The target is adenylate kinase: MNIILFGPPGSGKGTQAVNICENLRVPHLSTGDMLREAVASGSDIGKKAKEIMENGGLVSDEIVLSIVKQRLASKDCESGFILDGFPRTINQAKGLDSLLEESQKIEYVLRIKVDEEDIIKRLIDRGRSDDKPEIIKNRFKSYNSQTQPLIPFYEEREILFNINGMQEIEKVFEDIKKVIGI

The starting binder is a nanobody: QVQLVESGGGSVQAGGSLRLSCAASGRTSEIDIMAWFRQAPGKERENVAVILLIFGITYYAESVKGRFTISRDNAKNTVYLQMNSLKPEDTAVYYCAASDDWTIDPFDPNAYDYWGQGTQVTVSS

Residues are numbered sequentially along each chain, not by an antibody scheme. The target's site includes a hydrophobic patch (L35, V39, M53, V59, V64, I67), a loop from G56 to V59, and polar residues such as T31, R36, R88 and Q146. The binder meets it mainly through its CDR2 and CDR3 loops. Each candidate makes one or more swaps in the parent, the best design so far. All structures and binding effects here are computed, not measured, and may be mistaken.

What happens with D32→E/D100→Y, in CDR1 and CDR3?

The candidate is predicted to bind worse and is dropped. In the parent, D32 forms a salt bridge with target R36, and D100 forms one with target R88. Glutamate keeps its charge while tyrosine does not, which may be the cost, but the candidate cannot be placed reliably on the target.

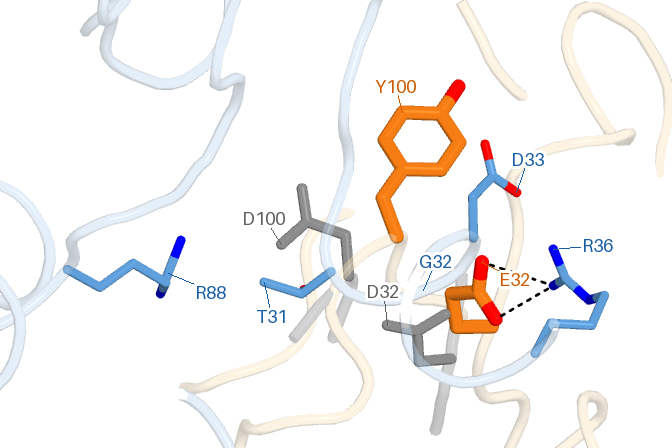
D32→E/D100→Y, with old side chains in gray, new ones in orange and target residues, including R36 and R88, in blue. In every panel, a dashed line is a polar contact in that particular model; only those that persist from model to model count as bonds in the text.

How does the CDR3 pair D101→N/D113→Q fare?

Predicted affinity increases, and this becomes the parent. Binder N101 gives up a salt bridge with target R88 but still rests against it, and gains a hydrogen bond to the target's G85 backbone. Position 113 only grazes the target before and after. Elsewhere, binder T103 and A111 gain hydrogen bonds to target Q92 and Q146, while binder D32 trades its salt bridge for a hydrogen bond to target T31. Neither swap can be credited alone.

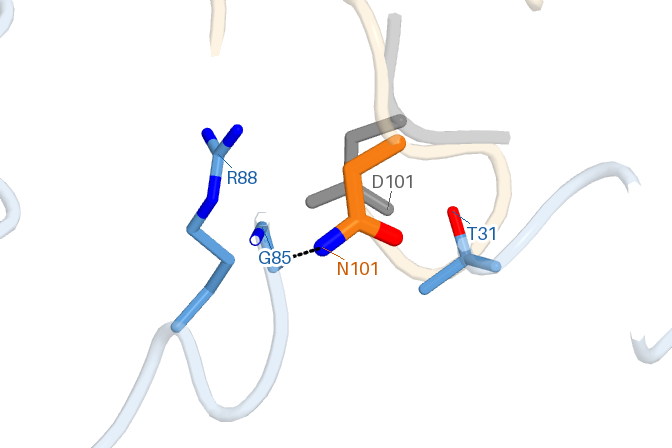
D101→N beside target T31, G85 and R88.

What does I54→D/A111→Y do, in CDR2 and CDR3?

It is predicted to weaken binding greatly, so the parent stays. Binder I54 lies against target G32, L35 and R36, and the A111 backbone bonds to target Q146. The new contacts are uncertain, but a charge beside leucine or a bulky ring at 111 could each be costly.

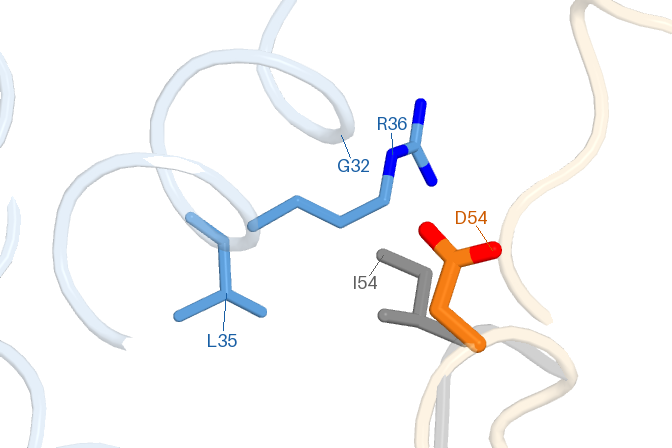
I54→D, laid onto the parent's pose, near target G32, L35 and R36.

What about two tyrosines, D32→Y/W102→Y?

This candidate is predicted to bind far worse and is set aside. The parent's W102, in CDR3, nestles among target L35, M53, V59, V64 and I67 and hydrogen-bonds to the T31 backbone. Tyrosine may not manage both jobs, though binder D32's bond to target T31 is also at stake, and no dependable model separates the two.

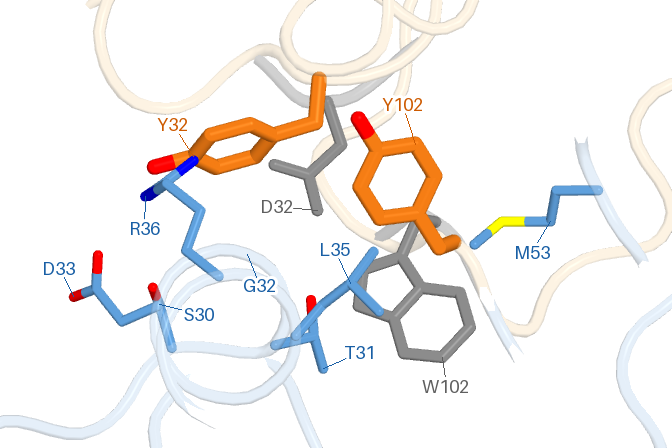
D32→Y/W102→Y, laid onto the parent's pose, with target T31, L35, R36 and M53.

What comes of adding a hydroxyl in CDR2, with F55→Y?

Predicted affinity decreases sharply, and the swap is not kept. Binder F55 sits against target L35, V39, K50 and M53. The tyrosine's position is unresolved, but its hydroxyl plausibly finds too little room, or no partner, in these largely nonpolar surroundings.

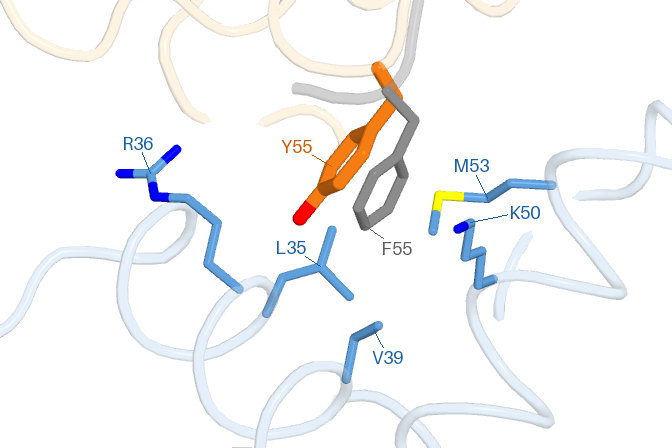
F55→Y, overlaid on the parent's pose, among target L35, V39, K50 and M53.

How does D32→L/P106→R compare with the parent?

Predicted binding is about the same, and the parent is retained. Binder L32 touches target G32 instead of bonding to T31. In CDR3, R106 replaces proline's contact with target L58 by hydrogen bonds to the G56 and G57 backbones. Binder N101, T103 and A111 lose their hydrogen bonds to the target, so gains and losses may cancel.

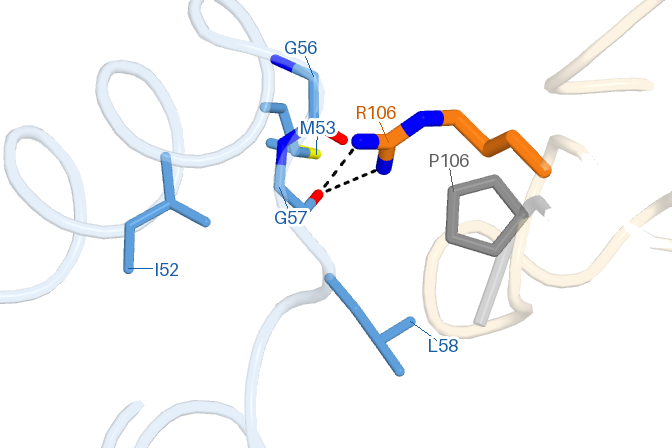
P106→R next to target G56, G57 and L58.

What is the effect of W102→H on its own?

It is predicted to destabilize the complex severely, so tryptophan stays. Histidine can still donate a hydrogen bond, but its smaller, more polar ring probably cannot fill the space lined by target L35, V59, V64 and I67. No reliable bound arrangement emerges.

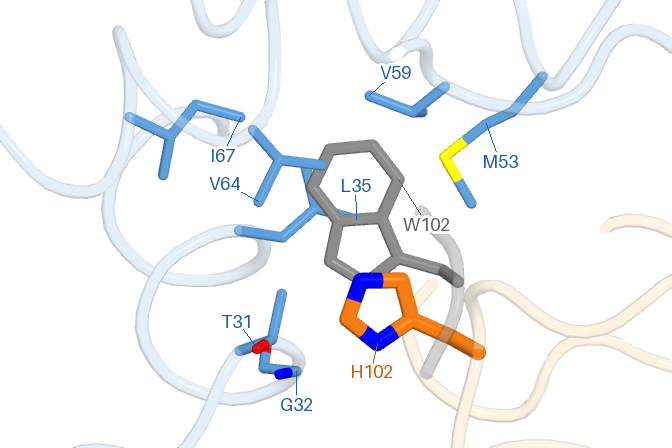
W102→H among target T31, L35, M53, V59, V64 and I67.

And the neighboring swaps N101→E/W102→F?

Together they are predicted to weaken binding, and neither is adopted. Phenylalanine is hydrophobic but lacks the ring NH that can bond to the target's T31 backbone. Glutamate likewise lacks the amide that asparagine can offer target G85. These are inferences from the parent, since the candidate's placement is uncertain.

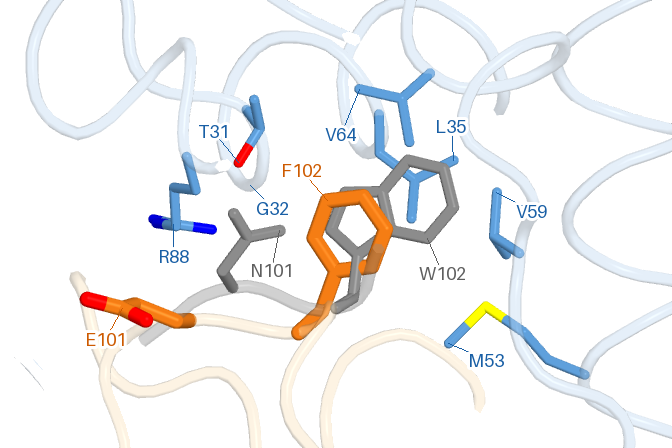
N101→E/W102→F with target T31, L35, V64 and R88.

What follows from Y59→W/D100→E, in CDR2 and CDR3?

The candidate is predicted to bind much worse and is discarded. Binder Y59 bonds to the target's M53 backbone and lies against M53 and G56, while binder D100 pairs with target R88. Both replacements are larger and may upset this spacing, though their contacts cannot be established.

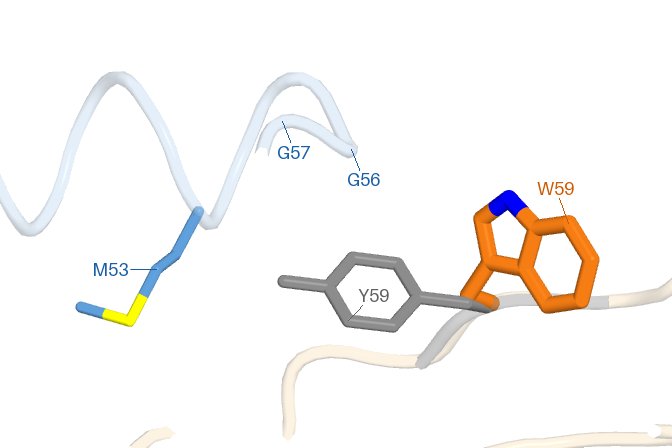
Y59→W, laid onto the parent's pose, beside target M53, G56 and G57.

Where does I54→V/A111→N lead?

It is predicted to stabilize the complex and becomes the parent. Binder V54 keeps the contacts with target L35 and R36 but leaves G32. Binder N111 only brushes target Q146, which now bonds to the backbone of binder N110. Binder Y59 moves its hydrogen bond from target M53 to G57, binder T103 gains contact with target T31, and binder D105 eases away from target L58. The benefit may lie in this resettling, as the swapped residues' own contacts do not explain it.

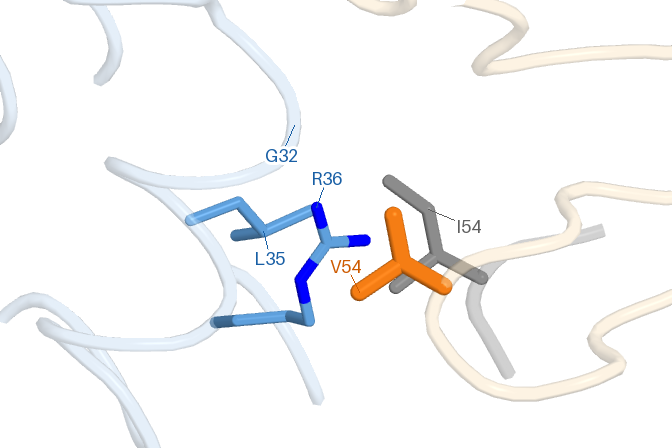
I54→V against target G32, L35 and R36.

How does the binder respond to F55→N/T103→P?

Predicted affinity decreases steeply, leaving the parent in place. Asparagine puts a polar group where the binder meets target L35 and V39. Proline constrains CDR3 and removes the hydroxyl of T103, a residue that bonds to target Q92. Either could be responsible, and the modelled complex is too uncertain to say which.

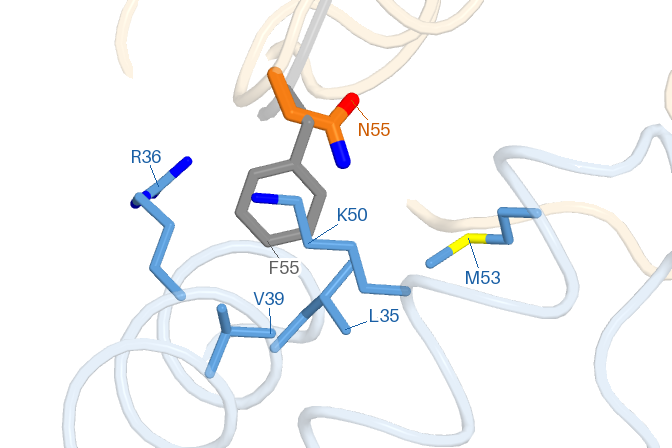
F55→N, overlaid on the parent's pose, near target L35, V39, K50 and M53.

What if a charge moves within CDR3, through N101→D/D105→N?

Binding is predicted to weaken, and the pair is dropped. Binder D101 regains its salt bridge with target R88, and binder N105 settles against target L58. However, the hydrogen bonds to target G85 and Q92 disappear, among other shifts. Both comparisons of asparagine with aspartate at 101 point to the amide, although each includes a second swap.

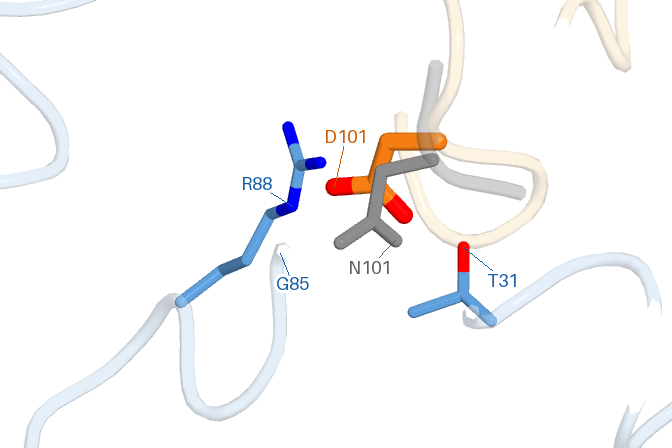
N101→D beside target T31, G85 and R88.

What does V54→I/T103→F bring?

It is predicted to destabilize the complex greatly and is not carried forward. Binder T103 fits against target T31 and V64 while bonding to Q92. Because earlier parents tolerate I54, the bulky phenylalanine is the likelier cause, though there is no trustworthy placement to confirm crowding.

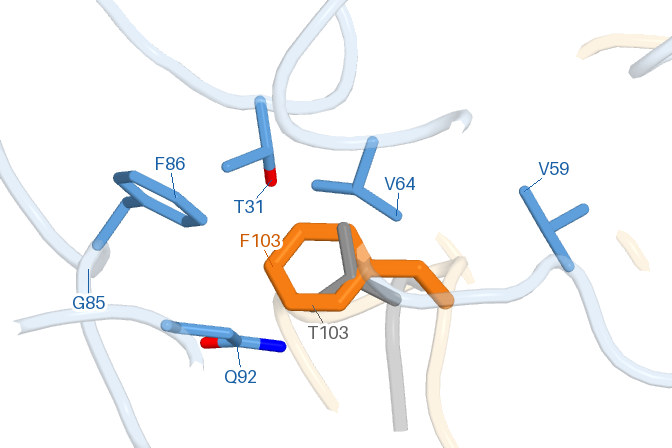
T103→F among target T31, V64, F86 and Q92.

How about N101→M/Q113→W?

This pair is predicted to bind far worse, so the parent stands. Methionine has no amide to offer the target's G85 backbone, and tryptophan adds bulk where binder Q113 only skims target R88, R139 and Q146. Where either new side chain settles is unclear.

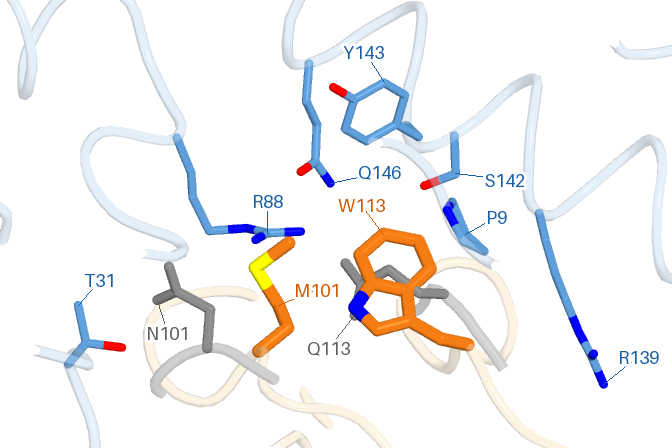
N101→M/Q113→W with target T31, R88, R139 and Q146.

What does the single swap F55→L do?

It is predicted to strengthen binding, making this candidate the parent. Leucine keeps the contacts with target L35 and V39 but gives up K50 and M53, so added contact does not explain the gain. Together with the tyrosine result, this suggests that a compact, nonpolar side chain fits best here.

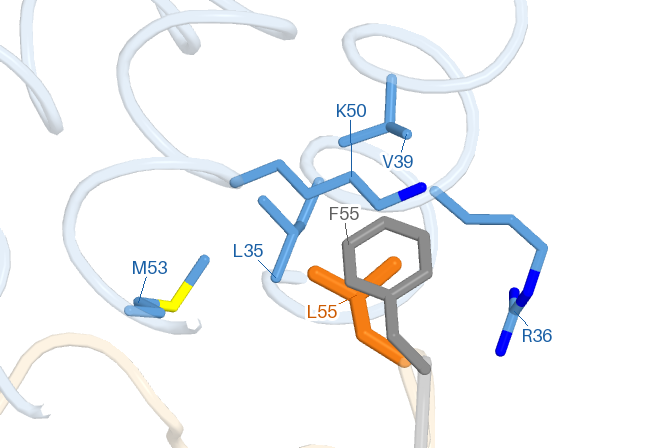
F55→L among target L35, V39, K50 and M53.

What results from F107→G/Q113→D, both in CDR3?

Predicted affinity decreases greatly, and the parent is kept. Glycine loses the contact that binder F107 makes with target L58 and may loosen the loop. Binder D113 exchanges a hydrogen bond to target Q146 for a salt bridge with R88, while binder Y59 loses its bond to target G57. The new charge pair apparently does not compensate.

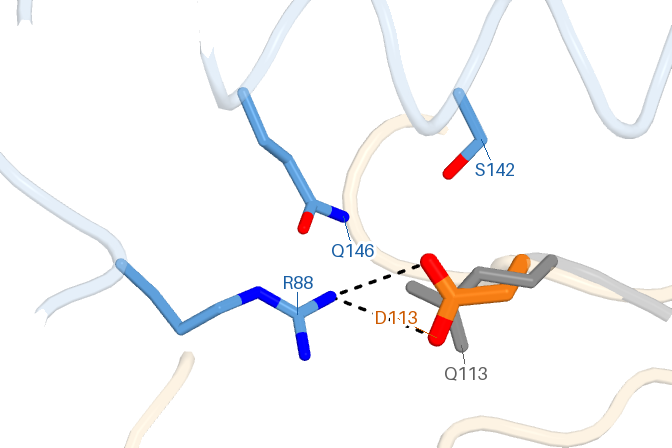
Q113→D near target R88, S142 and Q146.

Which design comes out best overall?

It carries I54→V/F55→L/D101→N/A111→N/D113→Q and is predicted to bind far better than the start, with moderate confidence in the modelled interface.

Its sequence is: QVQLVESGGGSVQAGGSLRLSCAASGRTSEIDIMAWFRQAPGKERENVAVILLVLGITYYAESVKGRFTISRDNAKNTVYLQMNSLKPEDTAVYYCAASDNWTIDPFDPNNYQYWGQGTQVTVSS

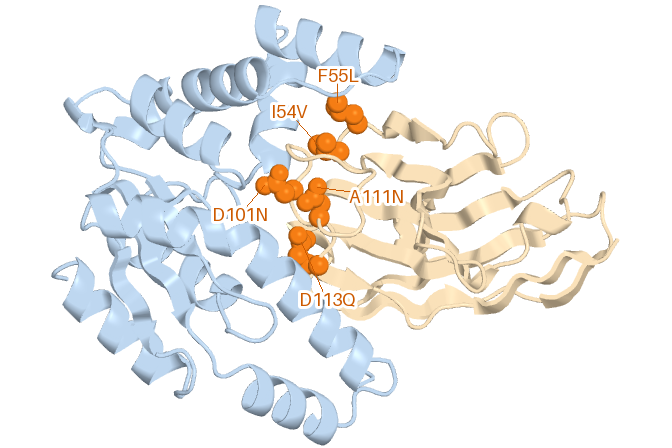
The final complex, with the target pale blue, the binder pale orange and side chains that differ from the start as orange spheres.

What does this target want from a binder?

The predictions favor a hydrophobic core with well-matched polar contacts around it. Binder W102 fills the patch formed by target L35, V59, V64 and I67 and bonds to the T31 backbone. Compact aliphatic residues at binder 54 and 55 cover target L35, R36 and V39, with the clearest evidence for L55. Binder Y59, P106 and F107 hold the target loop around L58.

On the polar side, the favored design pairs D100 with target R88 and uses neutral N101, T103 and Q113 to bond to target G85, Q92 and Q146, respectively. Its backbone from 110 to 112 adds bonds to target S142 and Q146.

Single swaps argue against histidine at binder 102 and tyrosine at 55. Paired swaps warn, less directly, against other replacements for W102, acids at 54, 101 or 113, proline or a large ring at 103, and glycine at 107. In these predictions, a further salt bridge to target R88 does not appear worth the loss of hydrogen bonds and close packing.